Substitutions in a minibinder for a DUF4440 protein

The target is a DUF4440 domain-containing protein from Pseudomonadota, and the binder is a 77-residue minibinder.

Target sequence: MKRLLPILALSTLFLAGSALADDAQAIRQRLAEWTTAFNTGDKATACDLFSKTLVSDYRGQGEAGYAARCALITRALDDKARRFRYAADIKEVIVSGDLAVVRLTWTLTIEPGGAKSVEPGLDVFAREPDGKWRIIRYMAYEE

Starting binder: METLEEIAEKAKDGAILTYIVPESEASNLMFSDVPVMYPTIDRGPTRIKVRIEKEDLPGGRVRITLRIRKIPNPDYQ

Folding the sequences together gives this model.
């Protein structure tokens, strides 16, 4: 009895800490996968980061859902005159159960010519029934 | 038409340039459908900051206004 309570408490803390670290890594991996998908023209993977329940607010566009966001990705990747590239700087990942918040900055670069957009933002992720972390809400702006 | 980058490179610091074009050509100067953008173009020691403003006009045309600032590039090394 007395030996089990201390061991069980330590095991619970260890398991809880491990689960949070695993979830944060999974979310970082989702964002890394998206970055590769976008930068190599994989539209299906790039759209899959976003939940079908998405509500987003990107400066000057008003509220937009999954269909509008995926169409924007598709249009960017289908552009024959320009090539768009994103890089992410993930500032923090905060996990609470099946929800997480990511504070990050995306840098968009555009070739030819080298124009860029620096886009600080906040993503709200949810773990969806298929086990994937997807963005359900985001707000971003251009500096 | 010239690209945003070509226009920005040639323009003087503080220039304000206005273009009236069909909406289909607006994408040559803007890479989003928002009314205002703030792209940055780095050219060695110079950072070109552009404020791009789009105004819809009758007949499927748009007015694009570029406000150009040229500052030292803090990332140049």
């Amino acid at each position: 009895m007395k030996r089990l309570l201390p061991i069980l408490a330590l095991s619970t803390l260890f398991l809880a800490g491990s689960a949070l670290a695993d979830d944060a890594q999974a979310i970082r991996q989702r964002l890394a996968e998206w970055t590769t998908a976008f930068n190599t023209g994989d539209k299906a993977t790039a759209c899959d980061l976003f939940s079908k329940t998405l509500v987003s607010d990107y400066r000057g566009q008003g509220e937009a859902g999954y269909a509008a966001r995926c169409a924007l990705i598709t249009r960017a990747l289908d552009d024959k005159a320009r090539r768009f590239r994103y890089a992410a700087d993930i500032k923090e990942v905060i996990v609470s159960g099946d929800l997480a918040v990511v504070r990050l900055t995306w840098t968009l670069t555009i070739e030819p010519g080298g124009a860029k957009s620096v886009e600080p933002g906040l993503d709200v992720f949810a773990r969806e029934p298929d086990g994937k972390w997807r963005i359900i809400r985001y707000m971003a702006y251009e500096e | 038409m010239e690209t945003l980058e070509e226009i920005a490179e040639k323009a003087k610091d503080g220039a304000i340039l206005t273009y009236i074009v069909p909406e289909s050509e607006a994408s040559n100067l803007m890479f989003s459908d928002v009314p205002v953008m703030y792209p940055t173009i780095d050219r060695g020691p110079t950072r070109i900051k552009v404020r791009i403003e789009k105004e819809d006009l009758p007949g499927g045309r748009v007015r694009i206004t570029l406000r150009i600032r040229k500052i030292p590039n803090p990332d140049y090394q």

The target's site comprises L72 and R75 in helical structure; Q61, F84, L108, I110 and G114 to S117 in strands; and R59, G60, D79, R82, P112, G113 and E142 in loops. All structures and binding effects here are computed, not measured. Each step makes substitutions in the running best, initially the starting binder, and is compared with it.

1. Binder residues R43 and R47 lie in the second and third strands, with no assignable contacts because the starting binder cannot be reliably placed on the target. What would you expect from R43P/R47E? Prediction: Expect weaker binding. The variant's placement is also uncertain, so contacts offer no explanation, although proline can disrupt a strand. The starting binder is kept.

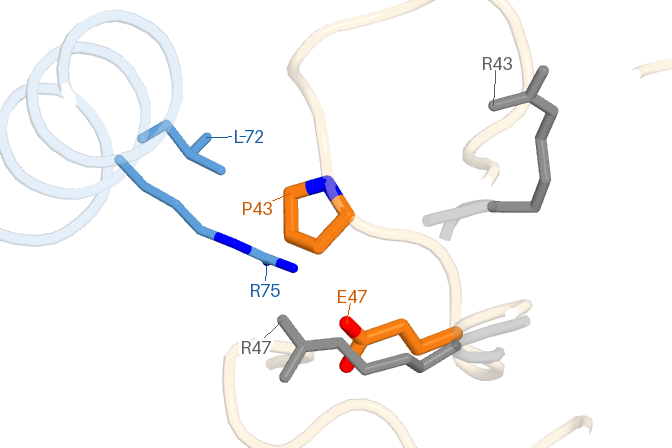
R43P/R47E is shown with the old binder laid onto the new pose, old side chains in gray, new ones in orange, and target L72 and R75 in blue. Here and below, any dashes link polar atoms that lie close in one sampled model; the description keeps to bonds found in a majority of the models.

2. Binder E5, in the first helix, and P39, in the second strand, likewise have no assignable contacts. What verdict would you give E5F/P39L? Prediction: Favourable; modelled binding goes up, and this becomes the running best. A defined complex emerges, with F5 against target G113 and A115, and L39 grazing target I110, A115, K116 and S117. Replacing proline may regularise the strand, and both new side chains offer nonpolar surface, but their contributions cannot be separated.

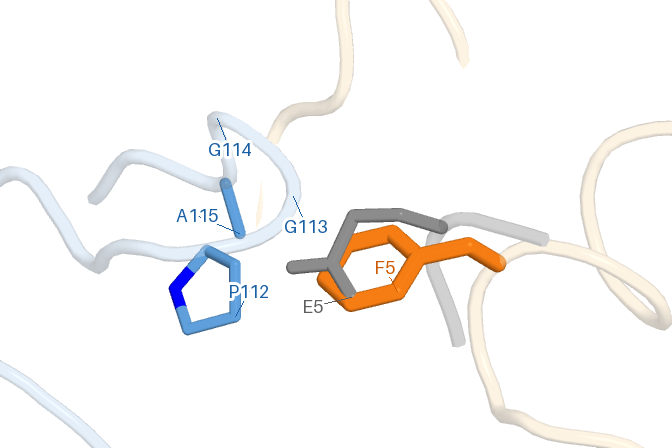
E5F is shown with target P112, G113, G114 and A115.

3. Binder D33, in a loop, rests against target R75 and forms a salt bridge with it, while binder R47 sits near the similarly charged target K116. Does D33P/R47G affect binding? Prediction: It seems to; computed binding weakens greatly, and the complex loses its defined arrangement. Proline cannot make the salt bridge and glycine may loosen the third strand, so either could contribute.

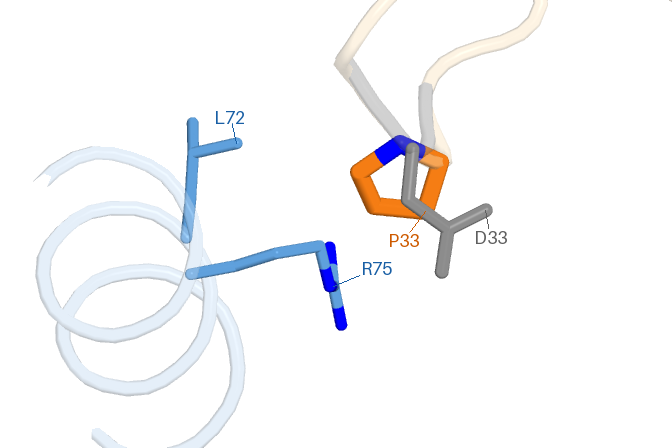
D33P is shown with target L72 and R75.

4. In the binder's second strand, V36 contacts target G60 and makes a backbone hydrogen bond to Q61, while I41 lies against target A115. Is V36E/I41R a stronger binder than the running best, or a weaker one? Prediction: A much weaker one, with no dependable placement. Putting charges at two nonpolar contact positions is a plausible cause, though neither substitution is tested alone.

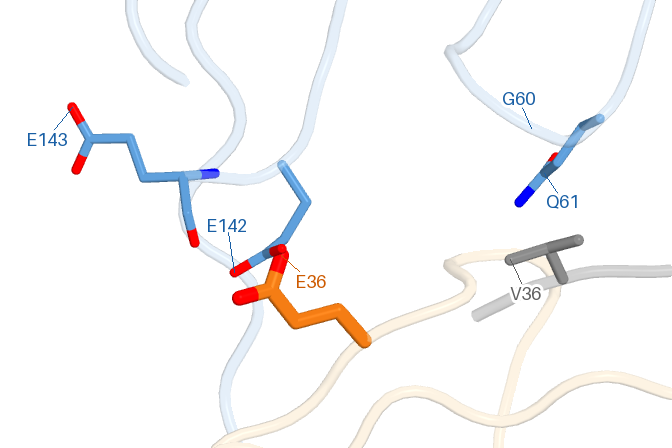
V36E is shown with target G60, Q61, E142 and E143, the variant laid onto the earlier design's pose.

5. Binder loop residue F31 nestles against target R82, F84 and I110, and binder L39 brushes target I110 and A115 to S117. What would you expect if F31D/L39S were applied? Prediction: Expect much weaker binding. No reliable complex is found. Both substitutions remove hydrophobic surface near target I110, which may leave too little to hold the binder there.

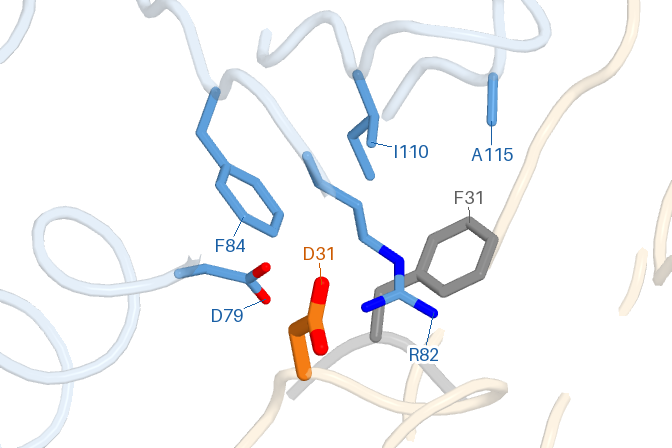
F31D appears with target D79, R82, F84, I110 and A115, the variant superimposed on the earlier design's pose.

6. Binder D33 still pairs with target R75, and Y38, in the binder's second strand, leans on target R59 and E142. What is your verdict on D33L/Y38F? Prediction: Unfavourable; modelled binding goes down, and E5F/P39L remains the running best. The new contacts are uncertain. Removing a carboxylate and a hydroxyl may suit these charged surroundings poorly.

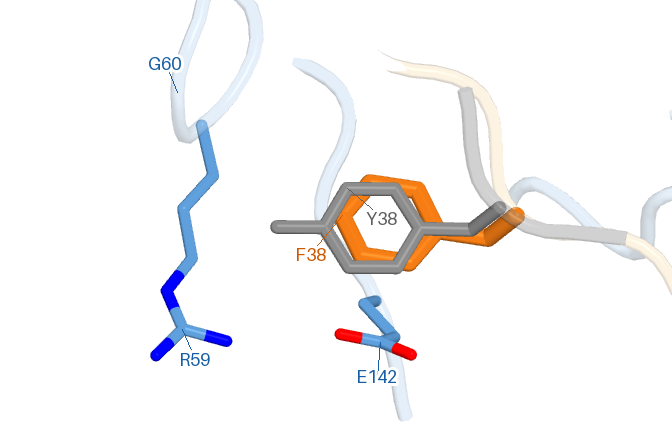
Y38F is shown with target R59, G60 and E142.

7. Binder F5 touches target G113 and A115, while binder Y38 touches target R59 and E142. Does F5N/Y38N change binding? Prediction: It seems to; computed binding improves, and both substitutions are carried forward. N5 hydrogen-bonds to the backbone of target P112. N38 sits against target E142 and hydrogen-bonds to it, including through the backbone. Elsewhere, binder D33 gains contact with target L72 but loses its R75 salt bridge, and binder V34 and P35 leave target L72 and Q61, respectively. The new hydrogen bonds may outweigh those losses, though neither asparagine can take sole credit.

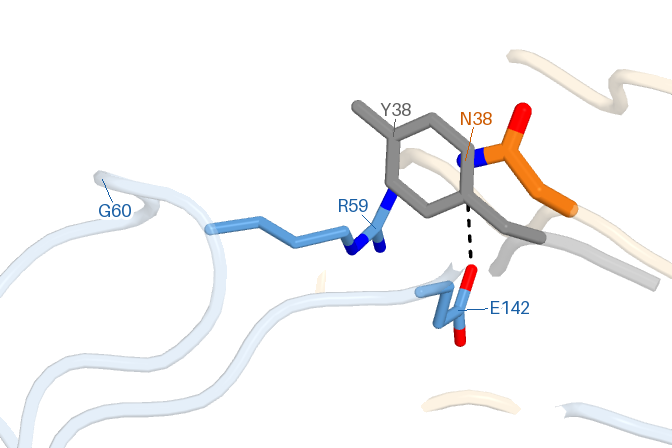
Y38N is shown with target R59, G60 and E142.

8. M37, in the binder's second strand, only skims target R59 and E142. Which better describes M37D, a stronger binder or a weaker one? Prediction: A far weaker one, whose position on the target is unresolved. Aspartate might be repelled by target E142, and it generally favours strands less than methionine does.

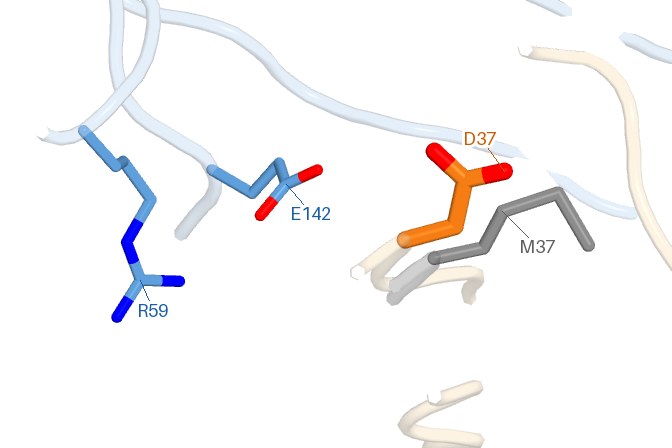
M37D is shown with target R59 and E142.

9. Binder R47 holds its positive charge close to that of target K116. What would you expect from R47E alone? Prediction: Expect far weaker binding, with no well-defined complex. Simple charge pairing would suggest a gain, so this contact does not explain the result. Arginine may instead matter to the binder's fold or overall charge, which would also fit steps 1 and 3.

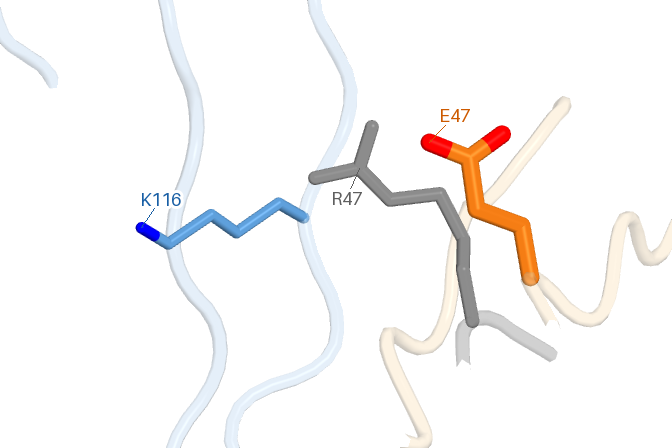
R47E is shown with target K116.

10. Binder L39 makes glancing contact with target I110, A115, K116 and S117. What verdict would you give L39H? Prediction: Strongly unfavourable; modelled binding falls sharply and the binder has no settled placement. This single substitution shows that position 39 matters despite its light contacts. A polar ring probably suits target I110 and A115 less well than leucine does.

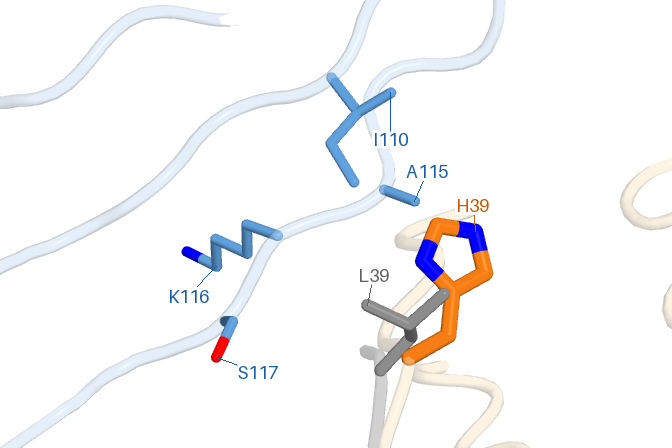
L39H is shown with target I110, A115, K116 and S117, the variant laid onto the earlier design's pose.

11. Binder N38 hydrogen-bonds to target E142, and neighbouring L39 lightly meets target I110 and A115 to S117. Does N38K/L39H affect binding? Prediction: It seems to; computed binding weakens greatly, and no contacts can be trusted. Lysine could in principle pair with E142, but it does not rescue L39H. Since L39H is damaging alone, the lysine's own effect is unknown.

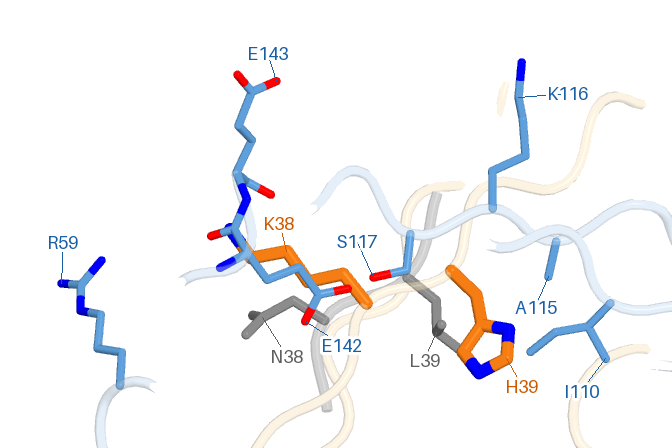
N38K/L39H is shown with target R59, I110, A115 to S117, E142 and E143.

12. In the binder's loop, F31 lies against target R82, F84 and I110, and D33 against target L72. Is F31N/D33Y stronger than the running best, or weaker? Prediction: Neither; it is expected to bind about equally, so the step 7 design stays. N31 only grazes target R82, F84, I110 and A115, while Y33 rests on target R75 and D79. Binder P35 gains contact with target Q61. At target E142, binder V36 gains a contact and M37 a backbone hydrogen bond, while N38 loses a hydrogen bond. The gains and losses may roughly cancel.

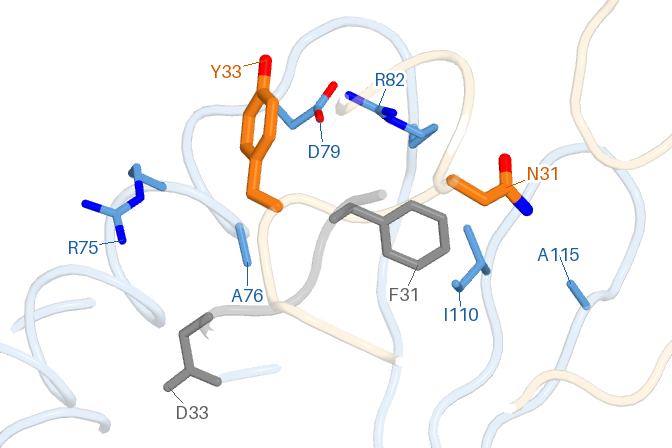
F31N/D33Y is shown with target R75, A76, D79, R82, I110 and A115, the old binder laid onto the new pose.

13. Binder F31 still contacts target R82, F84 and I110, with binder L39 at the edge of target I110 and A115 to S117. What would you expect from F31Y/L39E? Prediction: Expect much weaker binding, without a reliable bound arrangement. A charge at position 39 is a likely contributor, given step 10, but the added hydroxyl at position 31 cannot be cleared.

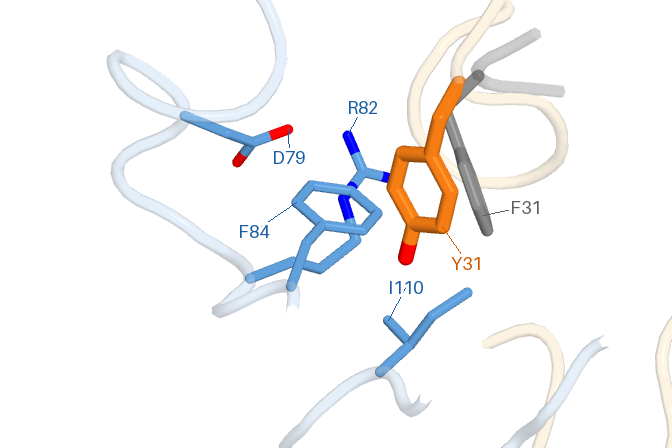
F31Y appears with target D79, R82, F84 and I110, the variant superimposed on the earlier design's pose.

14. The ring of binder F31 meets target R82, F84 and I110. What is your verdict on F31P? Prediction: Favourable; modelled binding goes up, and this becomes the running best. P31 keeps the same partners. Binder D33 moves from target L72 back to its salt bridge with R75, and binder V34 regains target L72. Proline may hold the loop in a useful shape while still supplying nonpolar contact.

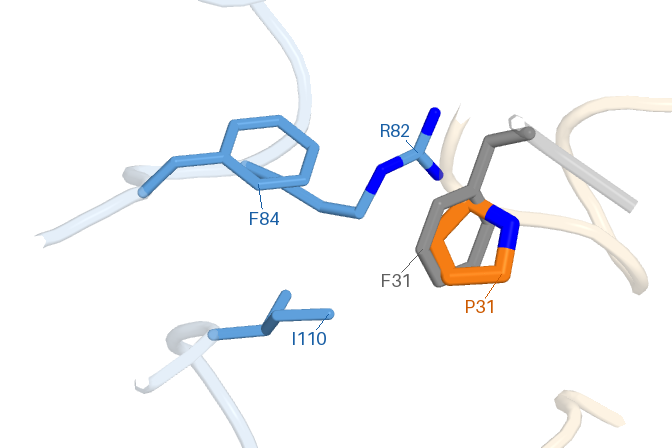
F31P is shown with target R82, F84 and I110.

15. Binder L39 now sits against target I110 and A115, and binder R43 hydrogen-bonds to the backbone of target G113. Does L39D/R43L alter binding? Prediction: It seems to; computed binding weakens greatly, and the placement becomes uncertain. Aspartate brings charge to a nonpolar patch, and leucine's side chain cannot make arginine's hydrogen bond. Either or both could be responsible, and neither is kept.

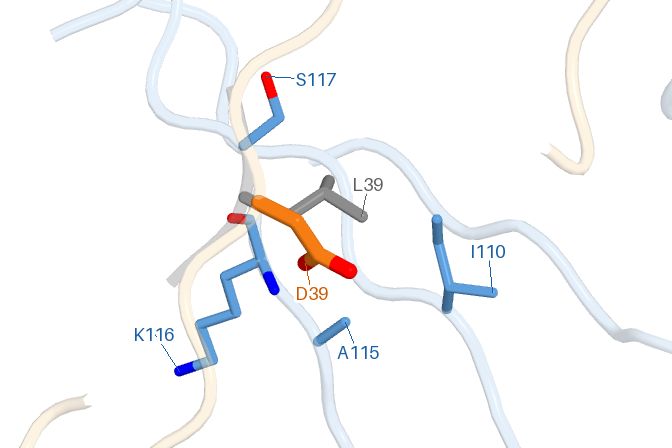
L39D is shown with target I110, A115, K116 and S117, the variant laid onto the earlier design's pose.

16. Binder loop residue S32 just reaches target L72, and binder V36 now has no persistent target contact. Is S32M/V36M a stronger binder than the running best, or a weaker one? Prediction: A far stronger one, and both substitutions are kept. M32 settles against target R59, L72 and F84. M36 lies against target R59, and their backbones share a hydrogen bond. The long, flexible side chains probably fill space that serine and valine leave open, though their separate shares are unknown.

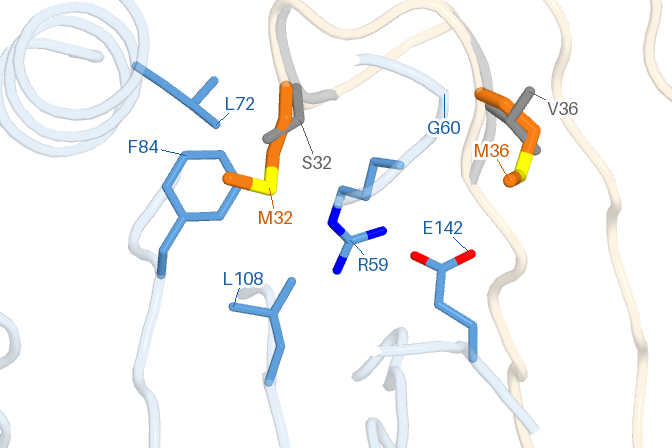
S32M/V36M is shown with target R59, G60, L72, F84, L108 and E142.

The best design overall comes from step 16 and is predicted to bind far better than the start. It carries E5N/F31P/S32M/V36M/Y38N/P39L.

Final binder: METLNEIAEKAKDGAILTYIVPESEASNLMPMDVPMMNLTIDRGPTRIKVRIEKEDLPGGRVRITLRIRKIPNPDYQ

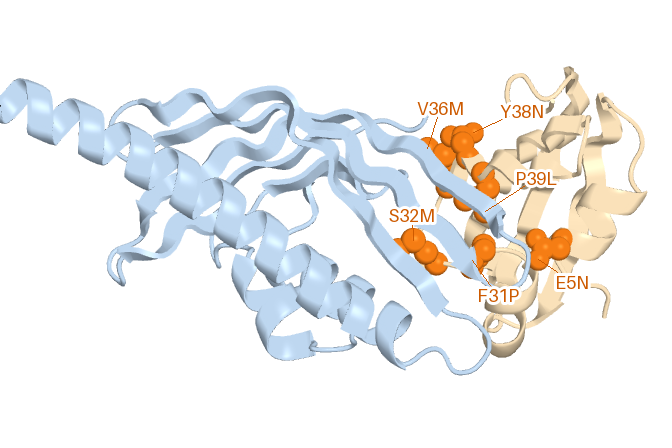
The whole final complex is shown with the target in pale blue, the binder in pale orange, and side chains that differ from the start as orange spheres.

What does this target want from a binder? The predictions favour an interface carried by the binder's loop at positions 31 to 35 and the strand that follows. In the loop, they favour proline at 31 against target R82, F84 and I110, and a long nonpolar side chain at 32 reaching target R59, L72 and F84. Binder V34 and P35 add contact around target Q61. Aspartate at 33 pairs with target R75, although that bridge is not essential in every design.

Along the strand, the predictions favour methionines at 36 and 37 beside target R59, a hydrogen-bonding asparagine at 38 for target E142, and aliphatic side chains at 39 and 41 over target A115. Backbone hydrogen bonds join binder M36 to target R59 and binder T40 to target K116, while binder N5 and R43 supply polar groups for the target backbone at P112 and G113. Several of these preferences rest on paired substitutions.

The clearest things to avoid, each predicted to be damaging alone, are aspartate at binder position 37, histidine at 39 and glutamate at 47. Every variant with a polar or charged residue at 39 fares far worse in the predictions, as does the one with charges at both 36 and 41.